Client: What is the target, and which part of it does the binder face?

Consultant: It is the DNA-binding domain-containing protein of the repressor LexA from a Streptomyces species. LexA is best known for holding bacterial DNA-repair genes in check. The starting design, a nanobody, faces a greasy helical patch including the target's Y9, F12, L13, A15 and V16, with R19 and V20 alongside. Around it lie the target's Q34, V35 and T36, and a loop running from P80 to T83. Everything here, structures and outcomes alike, is computed by a structure prediction model and untested in the laboratory.

Client: These are the sequences, each numbered sequentially from its first residue, so the nanobody positions follow no antibody scheme.
Target: MPRGLSDEYLAFLSAVYVRVVEVGQRAPIQDLEQVTGTKQATLKGHLRAARQRGFLTKVEGKAGGQLTDKAHNILKRIQPGGTTAEDAR
Starting nanobody: EVQLVESGGGLVQPGGSLRLSCAASDYFFNFYTIGWYRQAPGKGREFVAAITGGGKANYADSVKGRFTISRDNSKNTVYLQMNSLRAEDTAVYYCAASTYVRPDLYYWGQGTQVTVSS

Folding the sequences together gives this model.
Amino acid sequence: MPRGLSDEYLAFLSAVYVRVVEVGQRAPIQDLEQVTGTKQATLKGHLRAARQRGFLTKVEGKAGGQLTDKAHNILKRIQPGGTTAEDAR
Amino acid sequence: EVQLVESGGGLVQPGGSLRLSCAASDYFFNFYTIGWYRQAPGKGREFVAAITGGGKANYADSVKGRFTISRDNSKNTVYLQMNSLRAEDTAVYYCAASTYVRPDLYYWGQGTQVTVSS
């Protein structure tokens, strides 16, 4: 199944990438590979597609970006609520 | 919505082995870090092991060398192989899923009982 081209996949990947960059890890694409199990070269292509298709904004001169409204709307549909660790106890 | 179902618990003698499974029904399973937690009667829930989508595993010190976590993303399943079981491993074992997207939220299974008794 071509996971790298669906709107849902690209929105989710973009959200993970934003968080990986925010955590301050020294190699965001390497960290994303570790989290997802997807090779770095493939991830770079998927992030380019995510920007081209309007899920992730561009930050000139550095890694990162922000989720667009398009990405947020998809994520709301595919990840409704859950239970915090404190609520589970 | 992520749904997690544990299986493989049971009664086993000390020194024995069990393999727990955690099956998920979510298309984005690869993005979840899946962990095992356990809770013995009268105690808090404690971390056992976790594995990232890319296969990086980490373990509580109390189970290192005895327990192995693994995942098969094609089956949306994570396994916990438990060897050299001891009475103190007796607990309800829960699997839990989290992502970087919502790191404050966990999706929990219902739990499976593991009892180690002679």
């Amino acid at each position: 199944m071509p996971r790298g081209l669906s709107d849902e996949y690209l929105a989710f990947l973009s959200a993970v990438y934003v968080r990986v960059v925010e955590v301050g890890q020294r190699a965001p694409i390497q960290d994303l590979e570790q989290v997802t199990g997807t090779k770095q070269a493939t991830l770079k292509g998927h992030l380019r597609a995510a920007r081209q298709r309007g899920f992730l904004t561009k930050v000139e001169g550095k890694a990162g970006g922000q989720l667009t409204d398009k990405a947020h709307n998809i994520l709301k549909r595919i990840q409704p609520g859950g239970t915090t660790a404190e609520d589970a106890r | 919505e992520v749904q997690l179902v544990e299986s493989g618990g049971g009664l086993v003698q000390p020194g024995g082995s069990l393999r727990l499974s955690c099956a998920a029904s979510d298309y984005f399973f690869n993005f979840y870090t899946i962990g095992w937690y356990r809770q013995a009667p009268g105690k808090g829930r404690e971390f056992v092991a976790a594995i990232t989508g890319g296969g990086k595993a980490n373990y509580a010190d109390s189970v290192k060398g005895r327990f192995t976590i693994s995942r098969d993303n094609s089956k949306n399943t994570v396994y916990l192989q438990m060897n050299s079981l001891r009475a103190e491993d007796t607990a309800v074992y829960y699997c839990a899923a989290s992502t970087y997207v919502r790191p404050d939220l966990y999706y929990w299974g219902q739990g499976t009982q593991v009892t180690v008794s002679s």

Client: The first step makes three substitutions: F to L at position 28 in CDR1, and D to S at 104 and L to Y at 105 in CDR3. How does it fare?

Consultant: It scores level with the starting design, so nothing is carried forward. F28 packs against the target's E8, Y9, F12 and I78, while L28 keeps only Y9 and F12. Y105 packs on G82, T83 and T84, which L105 only grazes, and S104 still makes only marginal contact. Perhaps the gain on the loop offsets the loss on the helix.

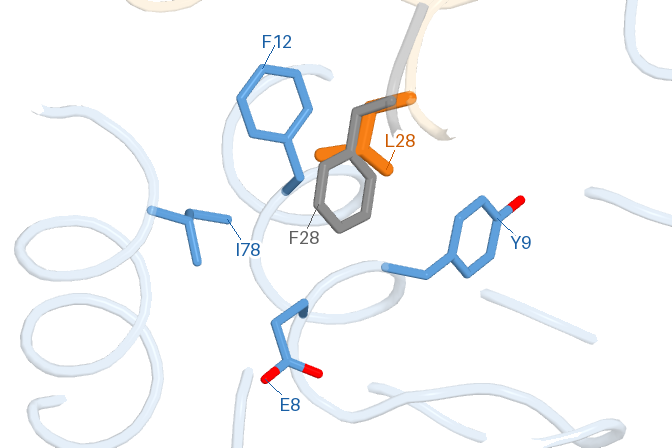
Close-up of F to L at position 28, with target residues E8, Y9, F12 and I78; the old side chain is gray, the new one orange and the target blue. Each close-up shows one of several predicted models, with close polar atoms joined by dashes; the discussion ignores those that don't recur across predictions.

Client: The next step starts again from F28 and combines F to A at 28, F to L at 31, also in CDR1, and Y to H at 106 in CDR3.

Consultant: This one comes out ahead in the prediction, and all three substitutions are carried forward. A28 keeps contact only with the target's F12. L31 still covers Y9, F12, L13 and T36, losing V16. H106 keeps the backbone pairing with T83 but gives up A85. Elsewhere, the binder's N30 gains a hydrogen bond to T38, Y32 packs on F12 and Y37 on A85. Smaller side chains may let the loops settle closer, but the step cannot say which substitution matters.

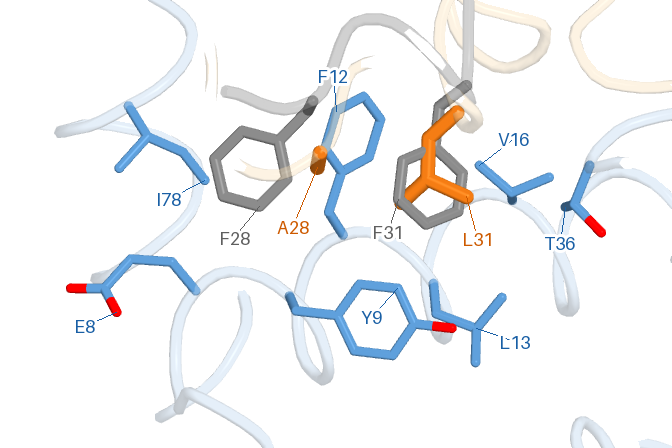
Close-up of F to L at position 31 and F to A at position 28, with target residues E8, Y9, F12, L13, V16, T36 and I78.

Client: Now Y to V at position 32 in CDR1, with L to Y at 105 and Y to Q at 107 in CDR3.

Consultant: The variant scores far below the best design so far, which stands. Before, Y32 packs on the target's F12, L105 on G82 and T83, and Y107 lies along P80 to G82 with a hydrogen bond to the backbone of P80. Afterwards the model offers no placement it trusts. Losing two aromatic side chains is a plausible cause, but the three substitutions cannot be separated here.

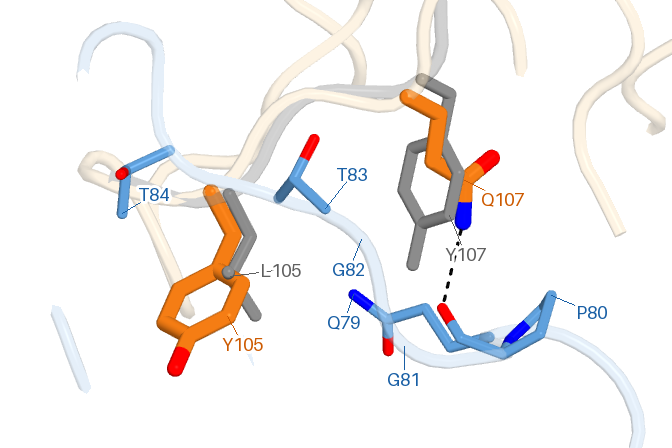
Close-up of L to Y at position 105 and Y to Q at position 107, with target residues Q79, P80, G81, G82, T83 and T84.

Client: What about T to L at position 99, at the start of CDR3?

Consultant: The modelled interaction gets weaker, and T99 stays. It packs on the target's F12; with L99 the binding pose is no longer reliable. A greasier residue beside F12 sounds reasonable, so the contacts leave this result unexplained.

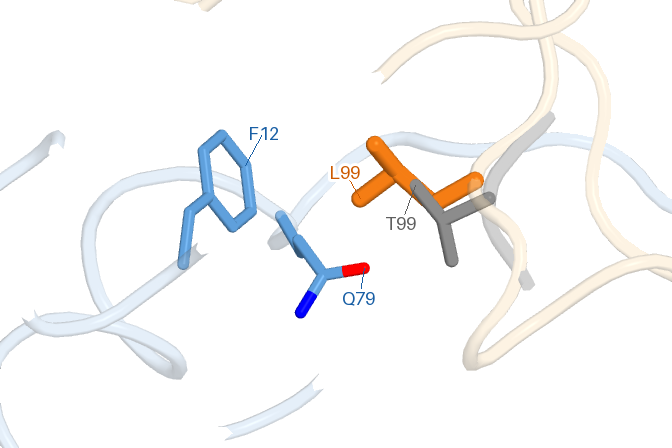
Close-up of T to L at position 99, with target residues F12 and Q79.

Client: Next, T to I at position 52 in CDR2.

Consultant: It scores above the best design so far, so I52 is carried forward. The contacts hardly account for it: both side chains only skim the target's Q34 and V35, and a backbone hydrogen bond from G54 to V35 disappears. Isoleucine's greasier character may suit this edge, but that is a guess.

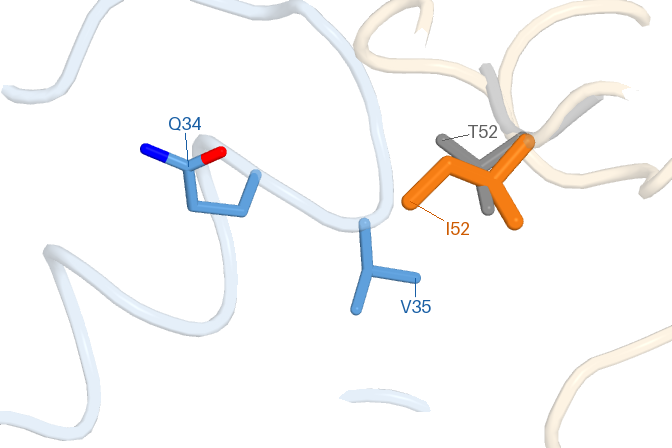
Close-up of T to I at position 52, with target residues Q34 and V35.

Client: And L to A at position 31?

Consultant: The substitution is expected to reduce affinity by a large margin, so L31 remains. Leucine fills a spot against the target's Y9, F12, L13 and T36. Alanine is probably too small to cover that greasy surface, and the predicted pose dissolves.

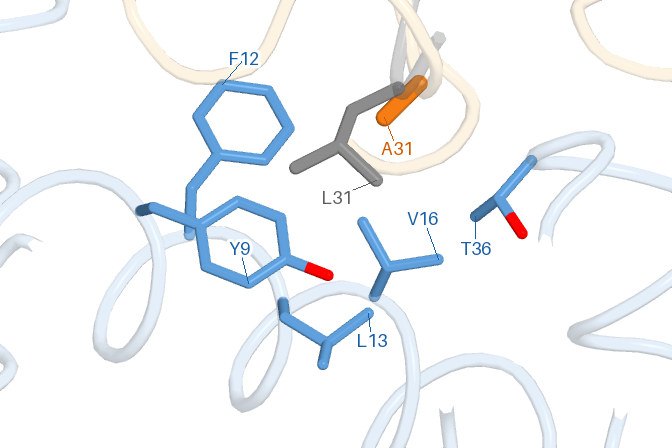
Close-up of L to A at position 31, with target residues Y9, F12, L13, V16 and T36.

Client: The following step puts L to F at 31 together with S to P at 98 and H to Y at 106, both in CDR3.

Consultant: It falls far behind in the prediction, and none of the three is kept. L31 has its helix contacts and H106 its backbone pairing with the target's T83, whereas S98 has no steady contact to lose. No dependable pose survives. Proline's rigidity could disturb CDR3, but the blame cannot be assigned from this combination.

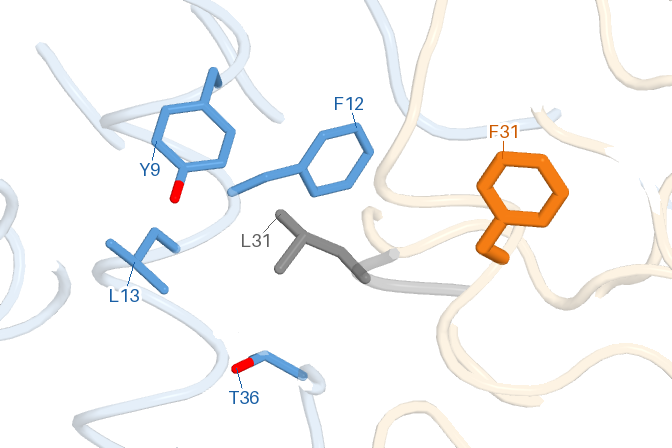
Close-up of L to F at position 31, the variant laid onto the earlier design's pose, with target residues Y9, F12, L13 and T36.

Client: Then I back to T at position 52, with V to L at 101 and L to G at 105 in CDR3.

Consultant: The trio scores below the best design so far and is dropped. L101 actually reaches more of the target, adding F12 and P80 to the A15 and V16 that V101 touches. G105, however, loses the packing on G82 and T83, and the binder's Y100 lets go of V16. Glycine has no side chain to cover the loop, which may contribute, though the effects remain entangled.

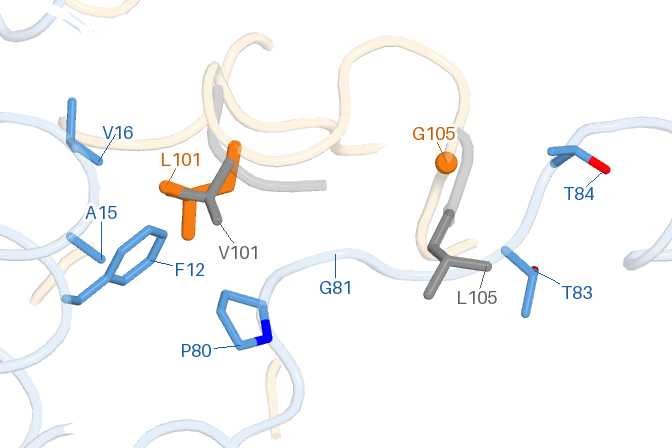
Close-up of V to L at position 101 and L to G at position 105, with target residues F12, A15, V16, P80, G81, T83 and T84.

Client: How does G to N at position 53 in CDR2 do?

Consultant: The modelled interaction gets much weaker, so the glycine stays. G53 pairs backbone to backbone with the target's V35, and with N53 there is no trustworthy pose. A likely reason is that this close backbone contact leaves little space for a side chain.

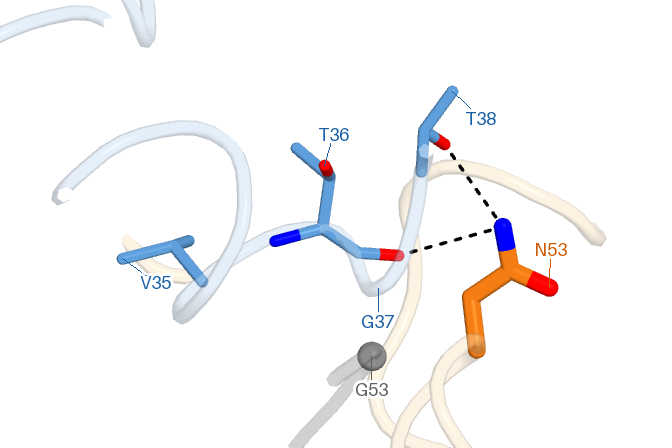
Close-up of G to N at position 53, with target residues V35, T36, G37 and T38.

Client: And G to Y at position 53, joined by R to Y at 102 and Y to L at 107 in CDR3?

Consultant: This is another large drop against the best design so far, which is unchanged. G53 holds its pairing with V35, and Y107 packs on the target's G82 and bonds to the backbone of G81; R102 has no steady contact. The variant's placement cannot be relied on. Bulk at 53 may again be a problem, but L107 also lacks the hydroxyl needed for that hydrogen bond.

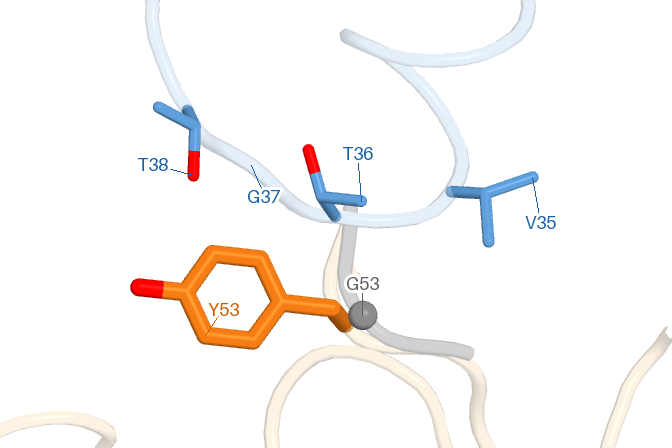
Close-up of G to Y at position 53, with target residues V35, T36, G37 and T38.

Client: What does V to I at position 101 change on its own?

Consultant: Very little: the two designs score about the same, and V101 is retained. I101 adds the target's F12 to A15 and V16, so a slightly larger greasy side chain fits without a predicted benefit.

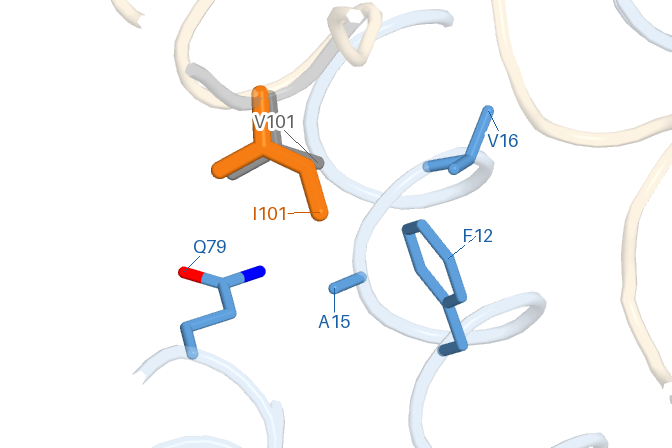
Close-up of V to I at position 101, with target residues F12, A15, V16 and Q79.

Client: Take L to F at position 31 again, this time alone.

Consultant: Alone, it still comes out far behind, and L31 holds its place. F31 keeps every contact of L31 and adds the target's V16, while the binder's Y100 loses V23. The contact list therefore doesn't explain the size of the drop; the bulkier ring may fit less comfortably.

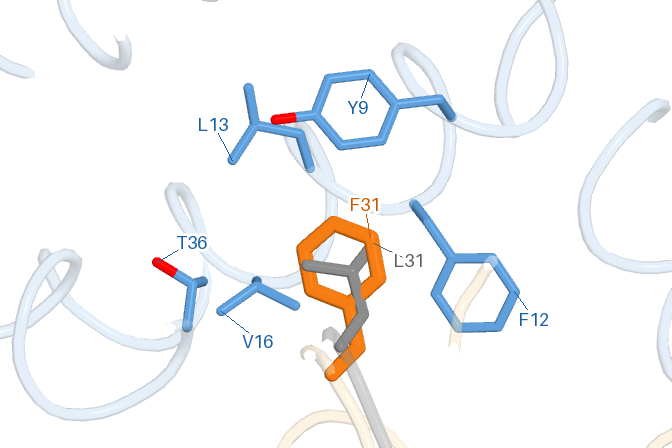
Close-up of L to F at position 31, with target residues Y9, F12, L13, V16 and T36.

Client: Now V to Y at position 101.

Consultant: It scores far above the best design so far, and Y101 is carried forward. Where V101 touches only the target's A15 and V16, Y101 also packs on F12 and R19 and hydrogen-bonds to Q79. Nearby, Y32 gains a bond to Q79, and R102 bonds to the backbone of Q79 and G81. Tyrosine probably suits this spot by pairing a broad ring with a polar hydroxyl.

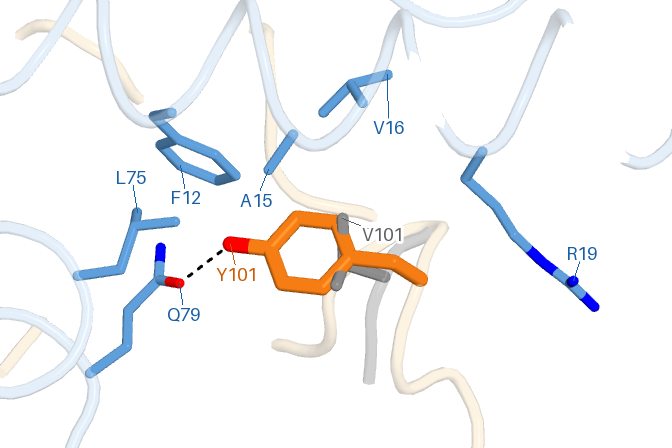
Close-up of V to Y at position 101, with target residues F12, A15, V16, R19, L75 and Q79.

Client: And Y to W at position 101?

Consultant: The larger ring is expected to reduce affinity sharply, so Y101 stays. W101 keeps the packing and adds the target's L75, but its bond to Q79 goes. So do R102's bonds to the loop backbone and Y107's bond to the backbone of Q79. Lost polar contacts are the likeliest reason, since greasy contact increases.

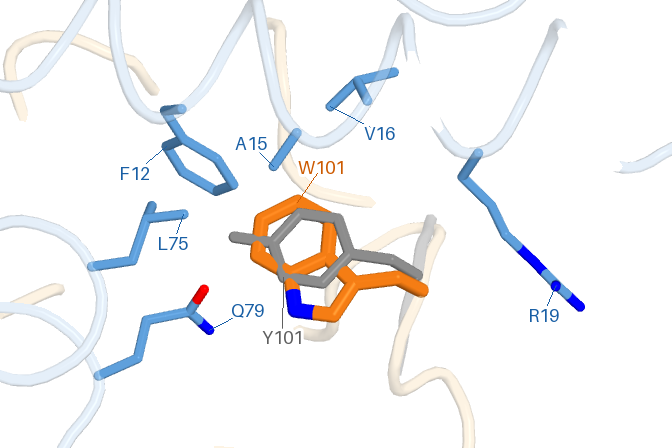
Close-up of Y to W at position 101, with target residues F12, A15, V16, R19, L75 and Q79.

Client: What about Y to T at position 32?

Consultant: It lands far below the best design so far, and Y32 is kept. Y32 packs on the target's F12 and bonds to Q79. Threonine retains a hydroxyl but has no ring, which probably matters; the model finds no convincing pose.

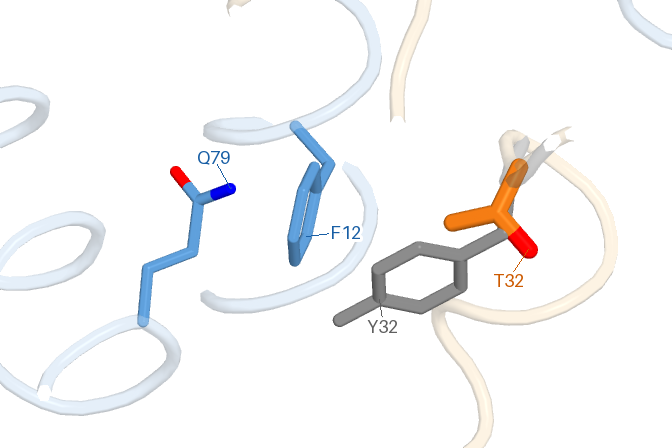
Close-up of Y to T at position 32, with target residues F12 and Q79.

Client: G to T at position 53?

Consultant: Here too the prediction drops steeply, and G53 remains. Its backbone pairing with the target's V35 no longer appears in a dependable pose. As with asparagine, the added side chain may crowd the contact.

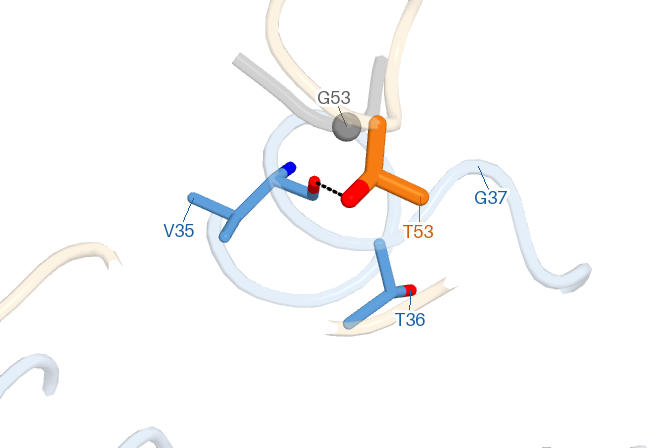
Close-up of G to T at position 53, with target residues V35, T36 and G37.

Client: Y to V at position 32, without other substitutions?

Consultant: By itself it scores far below the best design so far, so Y32 stays. Valine has neither the ring that packs on the target's F12 nor the hydroxyl that can reach Q79, and confidence in the pose is lost.

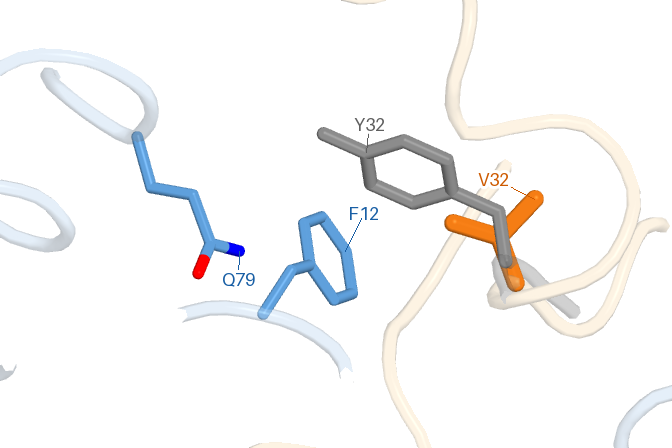
Close-up of Y to V at position 32, with target residues F12 and Q79.

Client: And L to T at position 31?

Consultant: The modelled interaction becomes far weaker, and L31 is retained. Threonine is smaller and more polar than leucine, probably a poor match for the target's Y9, F12 and L13. No firm pose emerges.

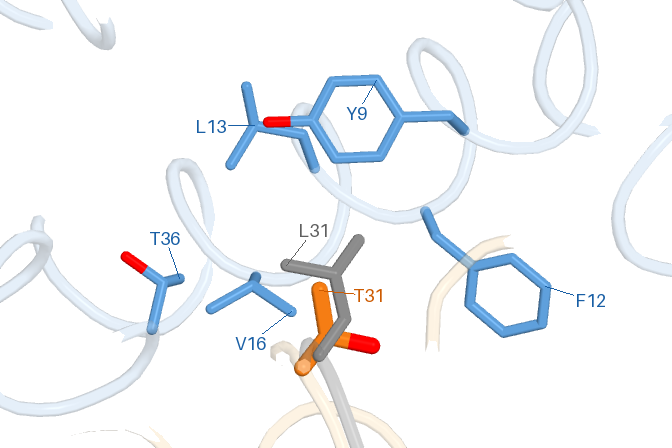
Close-up of L to T at position 31, with target residues Y9, F12, L13, V16 and T36.

Client: Which design is the overall best?

Consultant: The one reached with Y101. It carries A28, L31, I52, Y101 and H106, and scores far above the starting design, with a confidently predicted interface.
Final nanobody: EVQLVESGGGLVQPGGSLRLSCAASDYAFNLYTIGWYRQAPGKGREFVAAIIGGGKANYADSVKGRFTISRDNSKNTVYLQMNSLRAEDTAVYYCAASTYYRPDLHYWGQGTQVTVSS

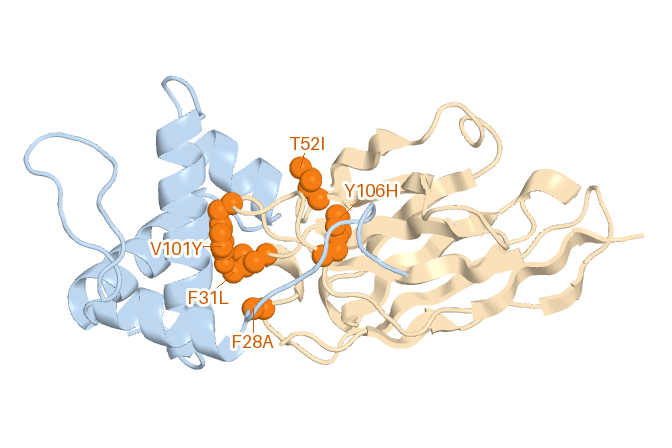
The whole final complex, target pale blue and binder pale orange, with the side chains that differ from the start as orange spheres.

Client: What does this target want from a binder?

Consultant: The predictions favor a few specific fits:

At 31, they favor leucine against the target's Y9, F12, L13 and T36. Alanine, threonine and phenylalanine each fall far behind alone, so the spot seems to want a greasy side chain of middling size.

At 32, keep tyrosine, which meets F12 and Q79; valine and threonine both fail in the model. At 101, tyrosine again stands out, joining greasy packing to a bond with Q79. Isoleucine merely matches valine, and tryptophan does far worse than tyrosine.

At 53, keep glycine beside V35: asparagine and threonine each cost heavily, and tyrosine does no better in a combination. At 99, threonine is preferred to leucine, for reasons the contacts don't show. At 52, isoleucine is favored over threonine, with equally little explanation.

Around the target's 79 to 83 loop, Y107 and R102 supply hydrogen bonds worth preserving, though neither was tested alone. The benefits of A28 and H106 also remain unseparated.

Above all, avoid judging a substitution by added contact alone. F31 and W101 both touch more of the target's greasy surface, yet both are predicted to bind far less well.